A protein surface made of helices poses a problem of shape and chemistry. On the ribosomal processing cysteine protease Prp from Proteinivoraceae, the target here, small alanines and glycines lie among larger hydrophobic side chains, with polar and charged groups scattered between them. A binder has to cover this uneven ground without burying a polar group that has no partner.

The target sequence: MVKVSFKKEKENYVGYEIVGHSGYSQHGEDIVCAAISALAQTTLLGIKKLVTEDLTYDVRSGYLKVTYPKKLTEKQRADVNLLTEAMFLGLREIEKQYEKYLKVSIVSI

The starting design, an 89-residue minibinder: SFFFFLFSLGFDEEDFEEALEEVIEVMDEELAEELKKLSNGGGNDLIDIIFEHLAVIAAVYKKNQNVSEKEFREGIREALRIALEALRS

Predicted structure:
């Protein structure tokens, strides 16, 4: 199972974390894991190229953690929230179809 | 549809559909063939979700503009290639 958690402070996303492997398929056909990776990687790319390079991420096999800077302009914060919300909504649609393999949560602080 | 759900993010339907068409327009022949193969193998719901996400990225690109049209198209093509390569593995 893959677990994706988004950390949110009031209305603002502060980062996301992805842990695990889905175990959906034995050999190169884990389309659930592939779709999760596609959403996470394109979101990270979009933020880095369009909003700020000043984000922190830790990448290992079966693990990705992205943390946004605490000091963002109003425009940067709006764009980060928009891109991160889009990722969350996309993952939630995957979860509806593949709930044995993906769990998505938002943790408010 | 997913478009109505995503419109709560601050984009109207016309802006979002235009962004999605631009994602499709930047595909080269190789990427289009890879997409067709994935679609024939099932998982169209996953492909739709990914393309809707790419359309949001494209919309953010257009609204943040210090980026030339060429740089915009190259950036979206890079994101599309990343997404399709992930789906192949």
């Amino acid at each position: 199972m893959v677990k994706v958690s988004f950390k949110k402070e009031k209305e603002n996303y502060v980062g996301y974390e992805i842990v695990g492997h889905s175990g959906y398929s034995q050999h190169g056909e884990d389309i659930v894991c592939a779709a999760i990776s596609a959403l996470a990687q394109t979101t990270l790319l979009g933020i880095k190229k369009l909003v700020t390079e000043d984000l922190t991420y830790d990448v290992r096999s079966g693990y990705l953690k992205v943390t946004y800077p605490k000091k963002l302009t109003e425009k940067q914060r709006a764009d980060v929230n928009l891109l991160t919300e889009a990722m969350f909504l996309g993952l939630r649609e995957i979860e509806k179809q593949y709930e044995k393999y993906l769990k998505v949560s938002i943790v408010s602080i | 549809s997913f478009f109505f759900f995503l419109f709560s993010l601050g984009f109207d339907e016309e802006d979002f559909e235009e962004a999605l068409e631009e994602v499709i327009e930047v595909m080269d022949e190789e990427l289009a063939e890879e997409l067709k193969k994935l679609s024939n193998g099932g998982g169209n719901d996953l492909i739709d979700i990914i393309f809707e996400h790419l359309a949001v990225i494209a919309a953010v690109y257009k609204k943040n503009q210090n980026v030339s049209e060429k740089e915009f198209r190259e950036g979206i093509r890079e994101a599309l290639r990343i997404a399709l390569e992930a789906l192949r593995s």

Every structure and binding effect described here was predicted by computation, and none was measured. A script chose the mutations and applied them to the best design so far, called the template. The starting binder faced the target with helices 1, 4 and 5.

## Trial 1: Positions 45, 46, 79 and 86

The binder took Asp45 to Asn and Leu46 to Ile in helix 4, plus Ala79 to His and Ala86 to Asp in helix 5. Leu46 had nestled among target Ile31, Ala35, Ile94 and Tyr98, and Ala86 against target Ala38, while the others made only glancing contact. The variant showed poorer predicted binding and was dropped.

Asn45 and Asp86 formed new hydrogen bonds, and His79 reached target Thr42 and Leu45. However, Ile46 lost target Ile94, and some packing elsewhere disappeared. The new bonds may not have repaid those losses and the cost of partly burying a charge.

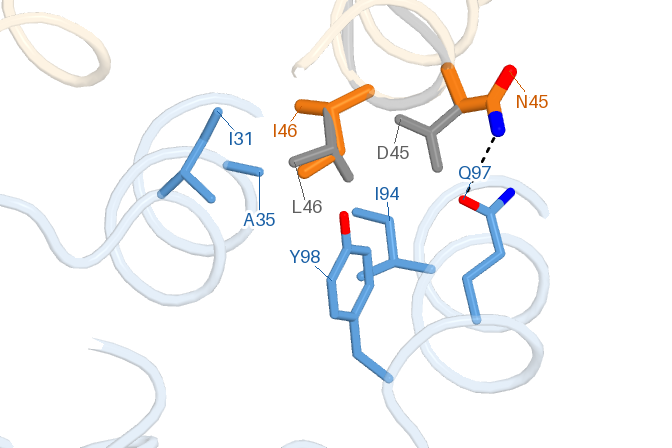
Binder Leu46 to Ile and Asp45 to Asn, with old side chains gray, new ones orange, and target Ile31, Ile94, Gln97 and Tyr98 blue. In every panel, a dashed line is a polar contact in that particular model; the text counts only contacts that most of the models share.

## Trial 2: Positions 5 and 49

Next came Phe5 to Leu in helix 1 and Ile49 to Met in helix 4. Phe5 had touched target Leu89, and Ile49 had covered target Gly90, Glu93 and Ile94. The pair left the binder's modelled hold looser than the template's.

Leu5 spread onto target Leu82, Glu85 and Ala86, but Met49 lost target Ile94, and the salt bridge from binder Glu78 to target Lys49 broke. Flexible methionine may have fitted less snugly, although neither mutation was tested alone.

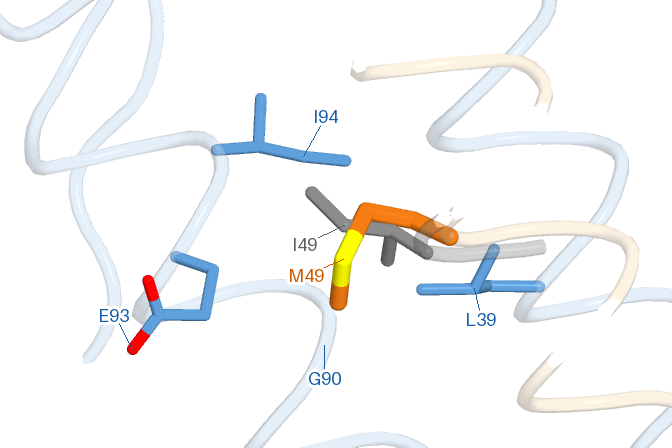
Binder Ile49 to Met beside target Leu39, Gly90, Glu93 and Ile94.

## Trial 3: Position 46

Leu46 to Phe put a ring where the leucine had met target Ile31, Ala35, Ile94 and Tyr98. The computed effect on binding was neutral, so leucine stayed.

Phenylalanine touched the same residues, suggesting that this hydrophobic patch had room for extra bulk but offered no reward for it.

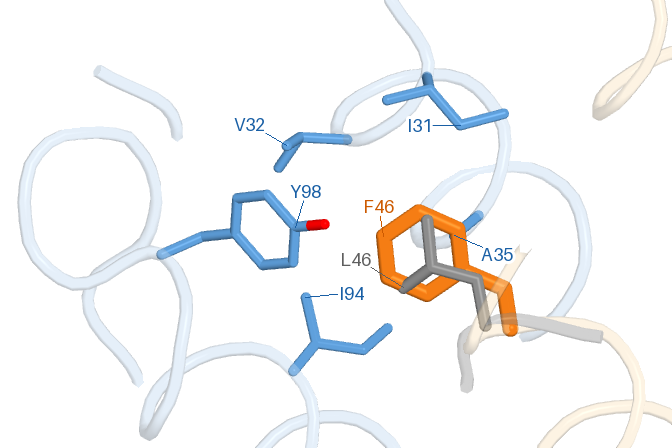
Binder Leu46 to Phe among target Ile31, Val32, Ala35, Ile94 and Tyr98.

## Trial 4: Positions 46, 49, 78 and 89

This trial combined Leu46 to Val, Ile49 to Asn, Glu78 to Asp and Ser89 to Asn. The first two had shared target Ile94, Glu78 had paired with target Lys49, and the terminal Ser89 had only grazed the surface. The variant showed far poorer predicted binding.

No reliable bound structure emerged. Shrinking one hydrophobic residue, making another polar and shortening a salt bridge partner plausibly removed too much at once.

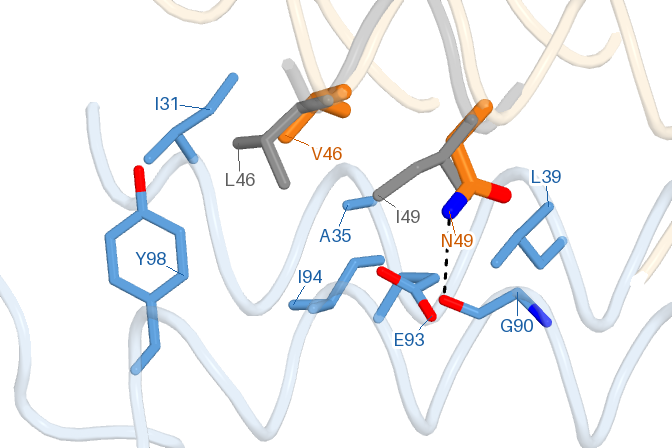
Binder Leu46 to Val and Ile49 to Asn with target Ile31, Ala35, Gly90 and Ile94.

## Trial 5: Positions 46, 61, 63 and 87

Leu46 to Phe returned alongside Tyr61 to Ile, Lys63 to Tyr and Leu87 to Tyr. Tyr61 had leaned on target Leu50 and Leu87 on target Ala35, while Lys63 had brushed target Lys75. Together they left the predicted hold far looser.

The binder could not be placed with confidence. Since Phe46 was tolerated alone, the trouble probably lay with the other mutations or the combination.

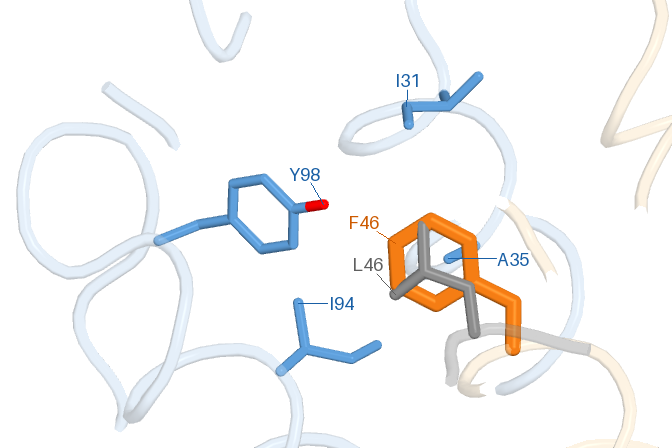
Binder Leu46 to Phe near target Ile31, Ala35, Ile94 and Tyr98.

## Trial 6: Position 45

Asp45 to Asn, now alone, removed a charge that had skimmed target Gln97 and Tyr98. Its predicted effect was neutral, and the starting design remained the template.

Asn45 formed a hydrogen bond to target Gln97. Such a bond may gain little when it merely replaces bonds to water.

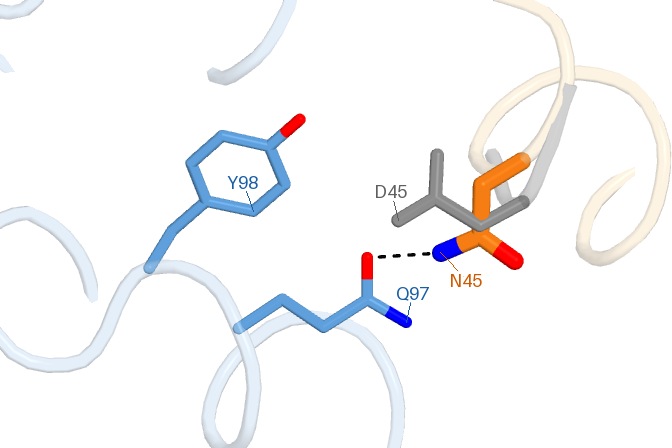
Binder Asp45 to Asn beside target Gln97 and Tyr98.

## Trial 7: Positions 5, 11, 53 and 61

The mutations were Phe5 to Leu, Phe11 to Val, His53 to Thr and Tyr61 to Asp. His53, midway along helix 4, had lain against target Leu39, Ala86 and Met87 while hydrogen bonding to target Thr43. The other three had sat on or near target leucines. This variant showed far poorer computed binding.

There was no trustworthy complex to inspect. Threonine may have been too short to replace histidine, and aspartate would suit target Leu50 badly, but their effects could not be separated.

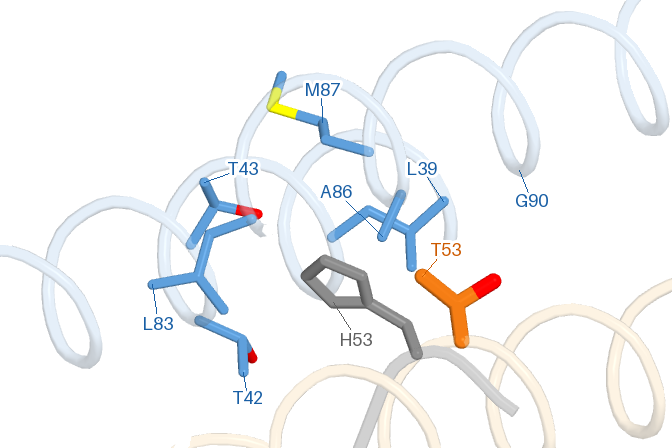
Binder His53 to Thr with target Leu39, Thr43, Ala86 and Met87.

## Trial 8: Position 8

Ser8 to Lys changed a helix 1 residue that had no consistent contact with the target. It left the predicted hold tighter, and Lys8 entered the template.

The lysine made no lasting contact either, so the contacts did not explain the gain. One possibility is that lysine, which favors helices more than serine does, steadied the binder.

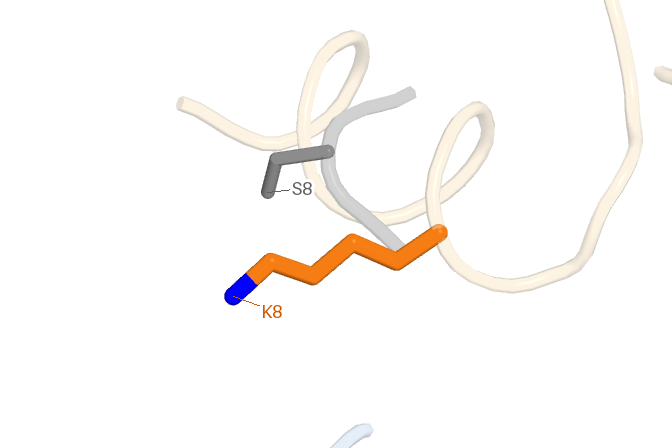
Binder Ser8 to Lys, with the old binder laid onto the new pose and no target residue close enough to draw.

## Trial 9: Positions 5 and 46

Phe5 to Asn and Leu46 to His made two hydrophobic positions more polar. In this template, Phe5 had covered target Glu85, Ala86 and Leu89, and Leu46 had occupied its usual patch. The predicted effect was unfavorable for binding.

Asn5 kept only target Leu89, and His46 lost target Ile94 and Tyr98. Because phenylalanine had fitted at position 46, polarity seemed a likelier problem there than ring size, though Asn5 could share the blame.

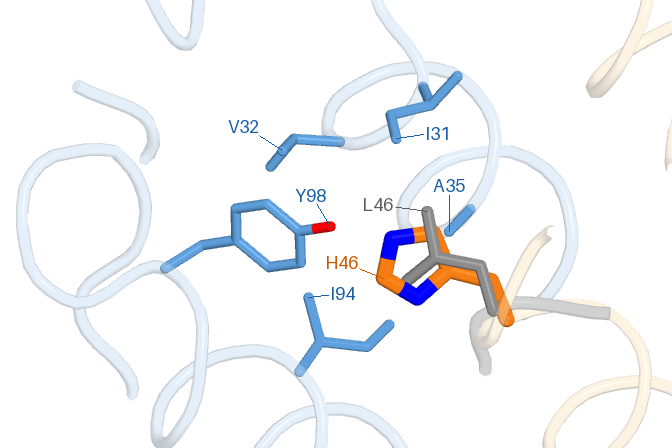
Binder Leu46 to His among target Ile31, Ala35, Ile94 and Tyr98.

## Trial 10: Positions 46, 60, 64 and 83

Leu46 to Met came with Val60 to Ile, Asn64 to Leu and Ala83 to Leu. Val60 had touched target Leu50 and Leu83, the loop residue Asn64 had hydrogen bonded to the backbone of target Leu50, and Ala83 had hovered near target Ala38 and Thr42. The variant showed poorer modelled binding.

Met46 added target Val32, but Ile60 and Leu64 traded target Leu50 for target Leu82, and binder Leu83 found little to touch. Binder Ile49, Ile50 and His53 each lost some packing, hinting that the added bulk had shifted helix 4.

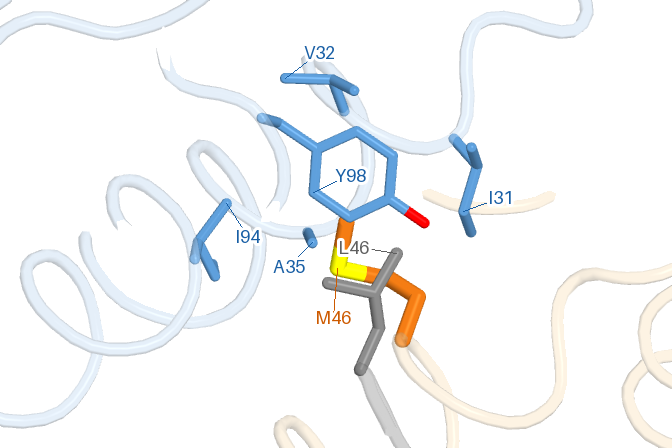
Binder Leu46 to Met with target Ile31, Val32, Ala35, Ile94 and Tyr98.

## Trial 11: Position 79

Ala79 to Phe enlarged a helix 5 residue that had scarcely reached target Thr42 and Leu45. It left the computed hold tighter and was carried forward.

The ring settled against target Thr42, Leu45, Gly46 and Lys49. Glycine leaves a hollow on a helix surface, and phenylalanine probably filled it. The more polar histidine in trial 1 had not reached that glycine, although other mutations clouded the comparison.

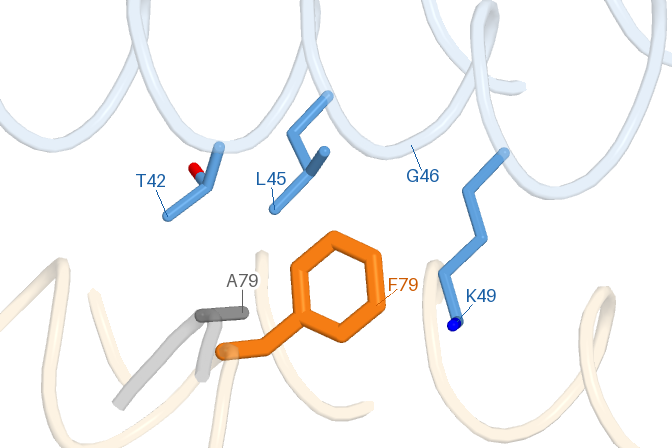
Binder Ala79 to Phe beside target Thr42, Leu45, Gly46 and Lys49.

## Trial 12: Position 60

Val60 to Leu lengthened a helix 4 side chain resting on target Leu50 and Leu83. The modelled effect on binding was neutral, so valine stayed.

Leucine kept those partners and added target Asp79. Valine apparently already covered the useful hydrophobic surface.

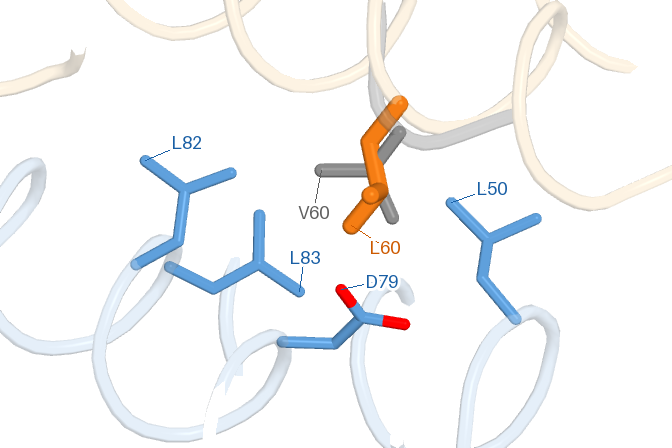
Binder Val60 to Leu near target Leu50, Asp79, Leu82 and Leu83.

## Trial 13: Positions 82 and 86

Binder helix 5 received Ile82 to Leu and Ala86 to Leu. The isoleucine had only brushed target Gln41, Thr42 and Leu45, while the alanine had sat against target Ser37 and Ala38. The variant showed better predicted binding and became the template.

Binder Leu82 now packed against the residues that isoleucine had brushed, and binder Leu86 spanned target Ala38 and Gln41. Leucine's reach likely closed gaps between the helices, though either mutation could have supplied the gain.

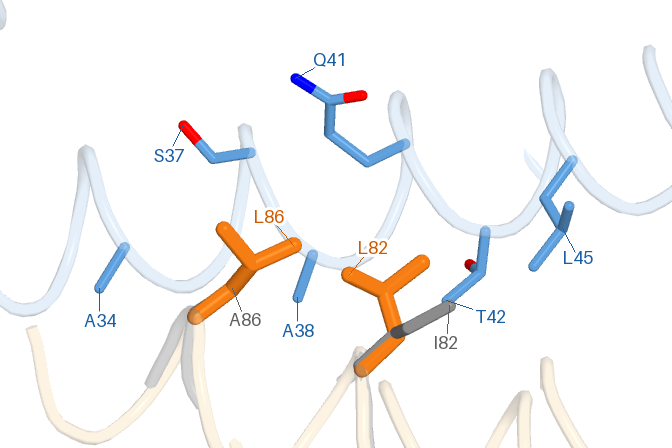
Binder Ala86 to Leu and Ile82 to Leu along target Ser37, Ala38, Gln41, Thr42 and Leu45.

## Trial 14: Positions 11, 50, 60 and 64

This trial joined Phe11 to Ile, Ile50 to Val, Val60 to Leu and Asn64 to Arg. Phe11, in a loop, had grazed target Leu82, and Ile50 had covered target Ala35, Ala38 and Leu39. Val60 had met target Leu50, Leu82 and Leu83, while Asn64 had hydrogen bonded to target Lys75 and Asp79. The set left the predicted hold tighter, and all four were kept.

Ile11 engaged target Leu82, Val50 retained the isoleucine's partners, Leu60 swapped target Leu82 for Asp79, and Arg64 lay against target Leu50. Binder Lys8 and Leu9 also reached target Leu89, suggesting that helix 1 had seated more closely.

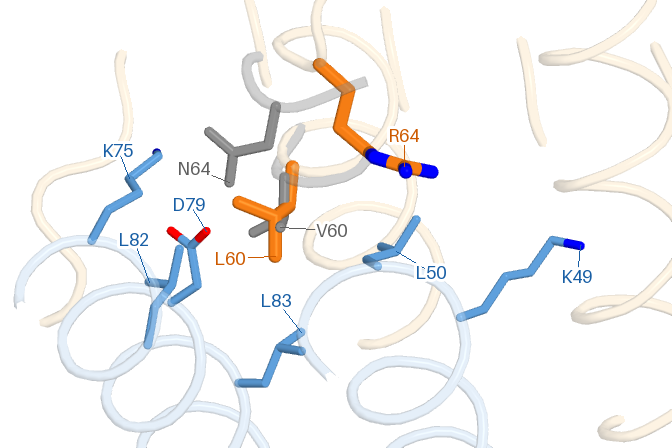
Binder Val60 to Leu and Asn64 to Arg with target Leu50, Lys75, Asp79 and Leu83.

## Trial 15: Positions 60 and 64

Leu60 to Val and Arg64 to Asn reversed half of that set, replacing two residues that had touched target Leu50. The predicted effect was neutral, and the template kept Leu60 and Arg64.

Val60 regained target Leu82, and Asn64 its hydrogen bonds to target Lys75 and Asp79. Since the two arrangements fared alike, the previous gain probably came from Ile11, Val50 or both.

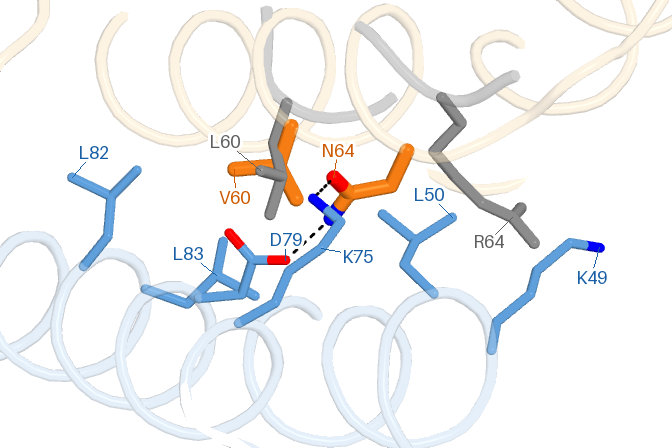
Binder Leu60 to Val and Arg64 to Asn with target Leu50, Lys75, Asp79 and Leu82.

## Trial 16: Position 61

Tyr61 to Val removed a helix 4 ring that had stretched across target Lys49 and Leu50. The variant showed poorer computed binding, so tyrosine stayed.

Valine reached only target Leu50, which binder Leu60 and Arg64 no longer touched. A new salt bridge from Arg64 to target Asp79 did not make up the difference. The broad ring seemed both to cover surface and to support its neighbors' packing.

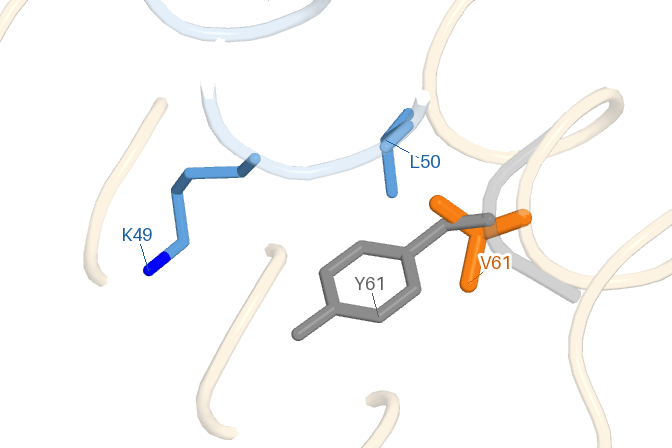
Binder Tyr61 to Val beside target Lys49 and Leu50.

## Trial 17: Positions 45, 53, 56 and 87

The mutations were Asp45 to Leu, His53 to Gln, Val56 to Ala and Leu87 to Ala. Asp45 and His53 had hydrogen bonded to target Tyr98 and Thr43, respectively, while Val56 and Leu87 had covered target alanines. The set left the modelled hold far looser and was discarded.

No dependable pose was found. As in trial 7, replacing His53 accompanied a large loss, but the other mutations could also have caused it.

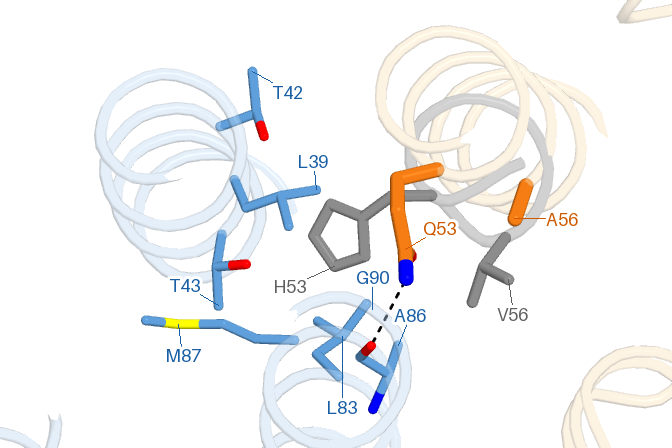
Binder His53 to Gln and Val56 to Ala with target Leu39, Thr43, Ala86 and Met87.

## The resulting design

The best design came from trial 14 and carried Ser8 to Lys, Phe11 to Ile, Ile50 to Val, Val60 to Leu, Asn64 to Arg, Ala79 to Phe, Ile82 to Leu and Ala86 to Leu. Its predicted binding was far better than that of the start, and its interface was modelled with confidence.

Its sequence: SFFFFLFKLGIDEEDFEEALEEVIEVMDEELAEELKKLSNGGGNDLIDIVFEHLAVIAALYKKRQNVSEKEFREGIREFLRLALELLRS

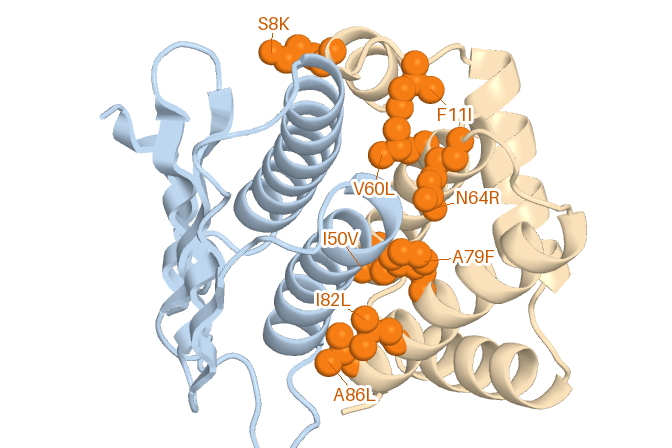
The whole final complex, with the target pale blue, the binder pale orange and the side chains that differ from the start as orange spheres.

## What this target wants

The predictions favored a hydrophobic stripe along binder helix 4, made of Leu46, Ile49, Val50, Leu54, Val56, Ile57 and Leu60. Within it, His53 supplied a partner for target Thr43, although its importance was never tested alone. Position 46 accepted leucine or phenylalanine, and position 60 valine or leucine, while position 61 did better with tyrosine than with valine.

On helix 5, the predictions favored a large ring at position 79, over target Gly46, and the leucine pair at 82 and 86, flanked by binder Leu87 and the salt bridge from Glu78 to target Lys49. Binder Phe5, Leu9 and Ile11 covered the patch around target Leu82 and Leu89, and lysine was preferred to serine at position 8.

The changes to avoid, by these predictions, were shrinking several packing residues or making them polar, and adding bulk that disturbed helix 4. Extra hydrogen bonds at the rim brought no clear benefit, whereas the clearest interface gains came from hydrophobic side chains that reached surface the binder had only grazed.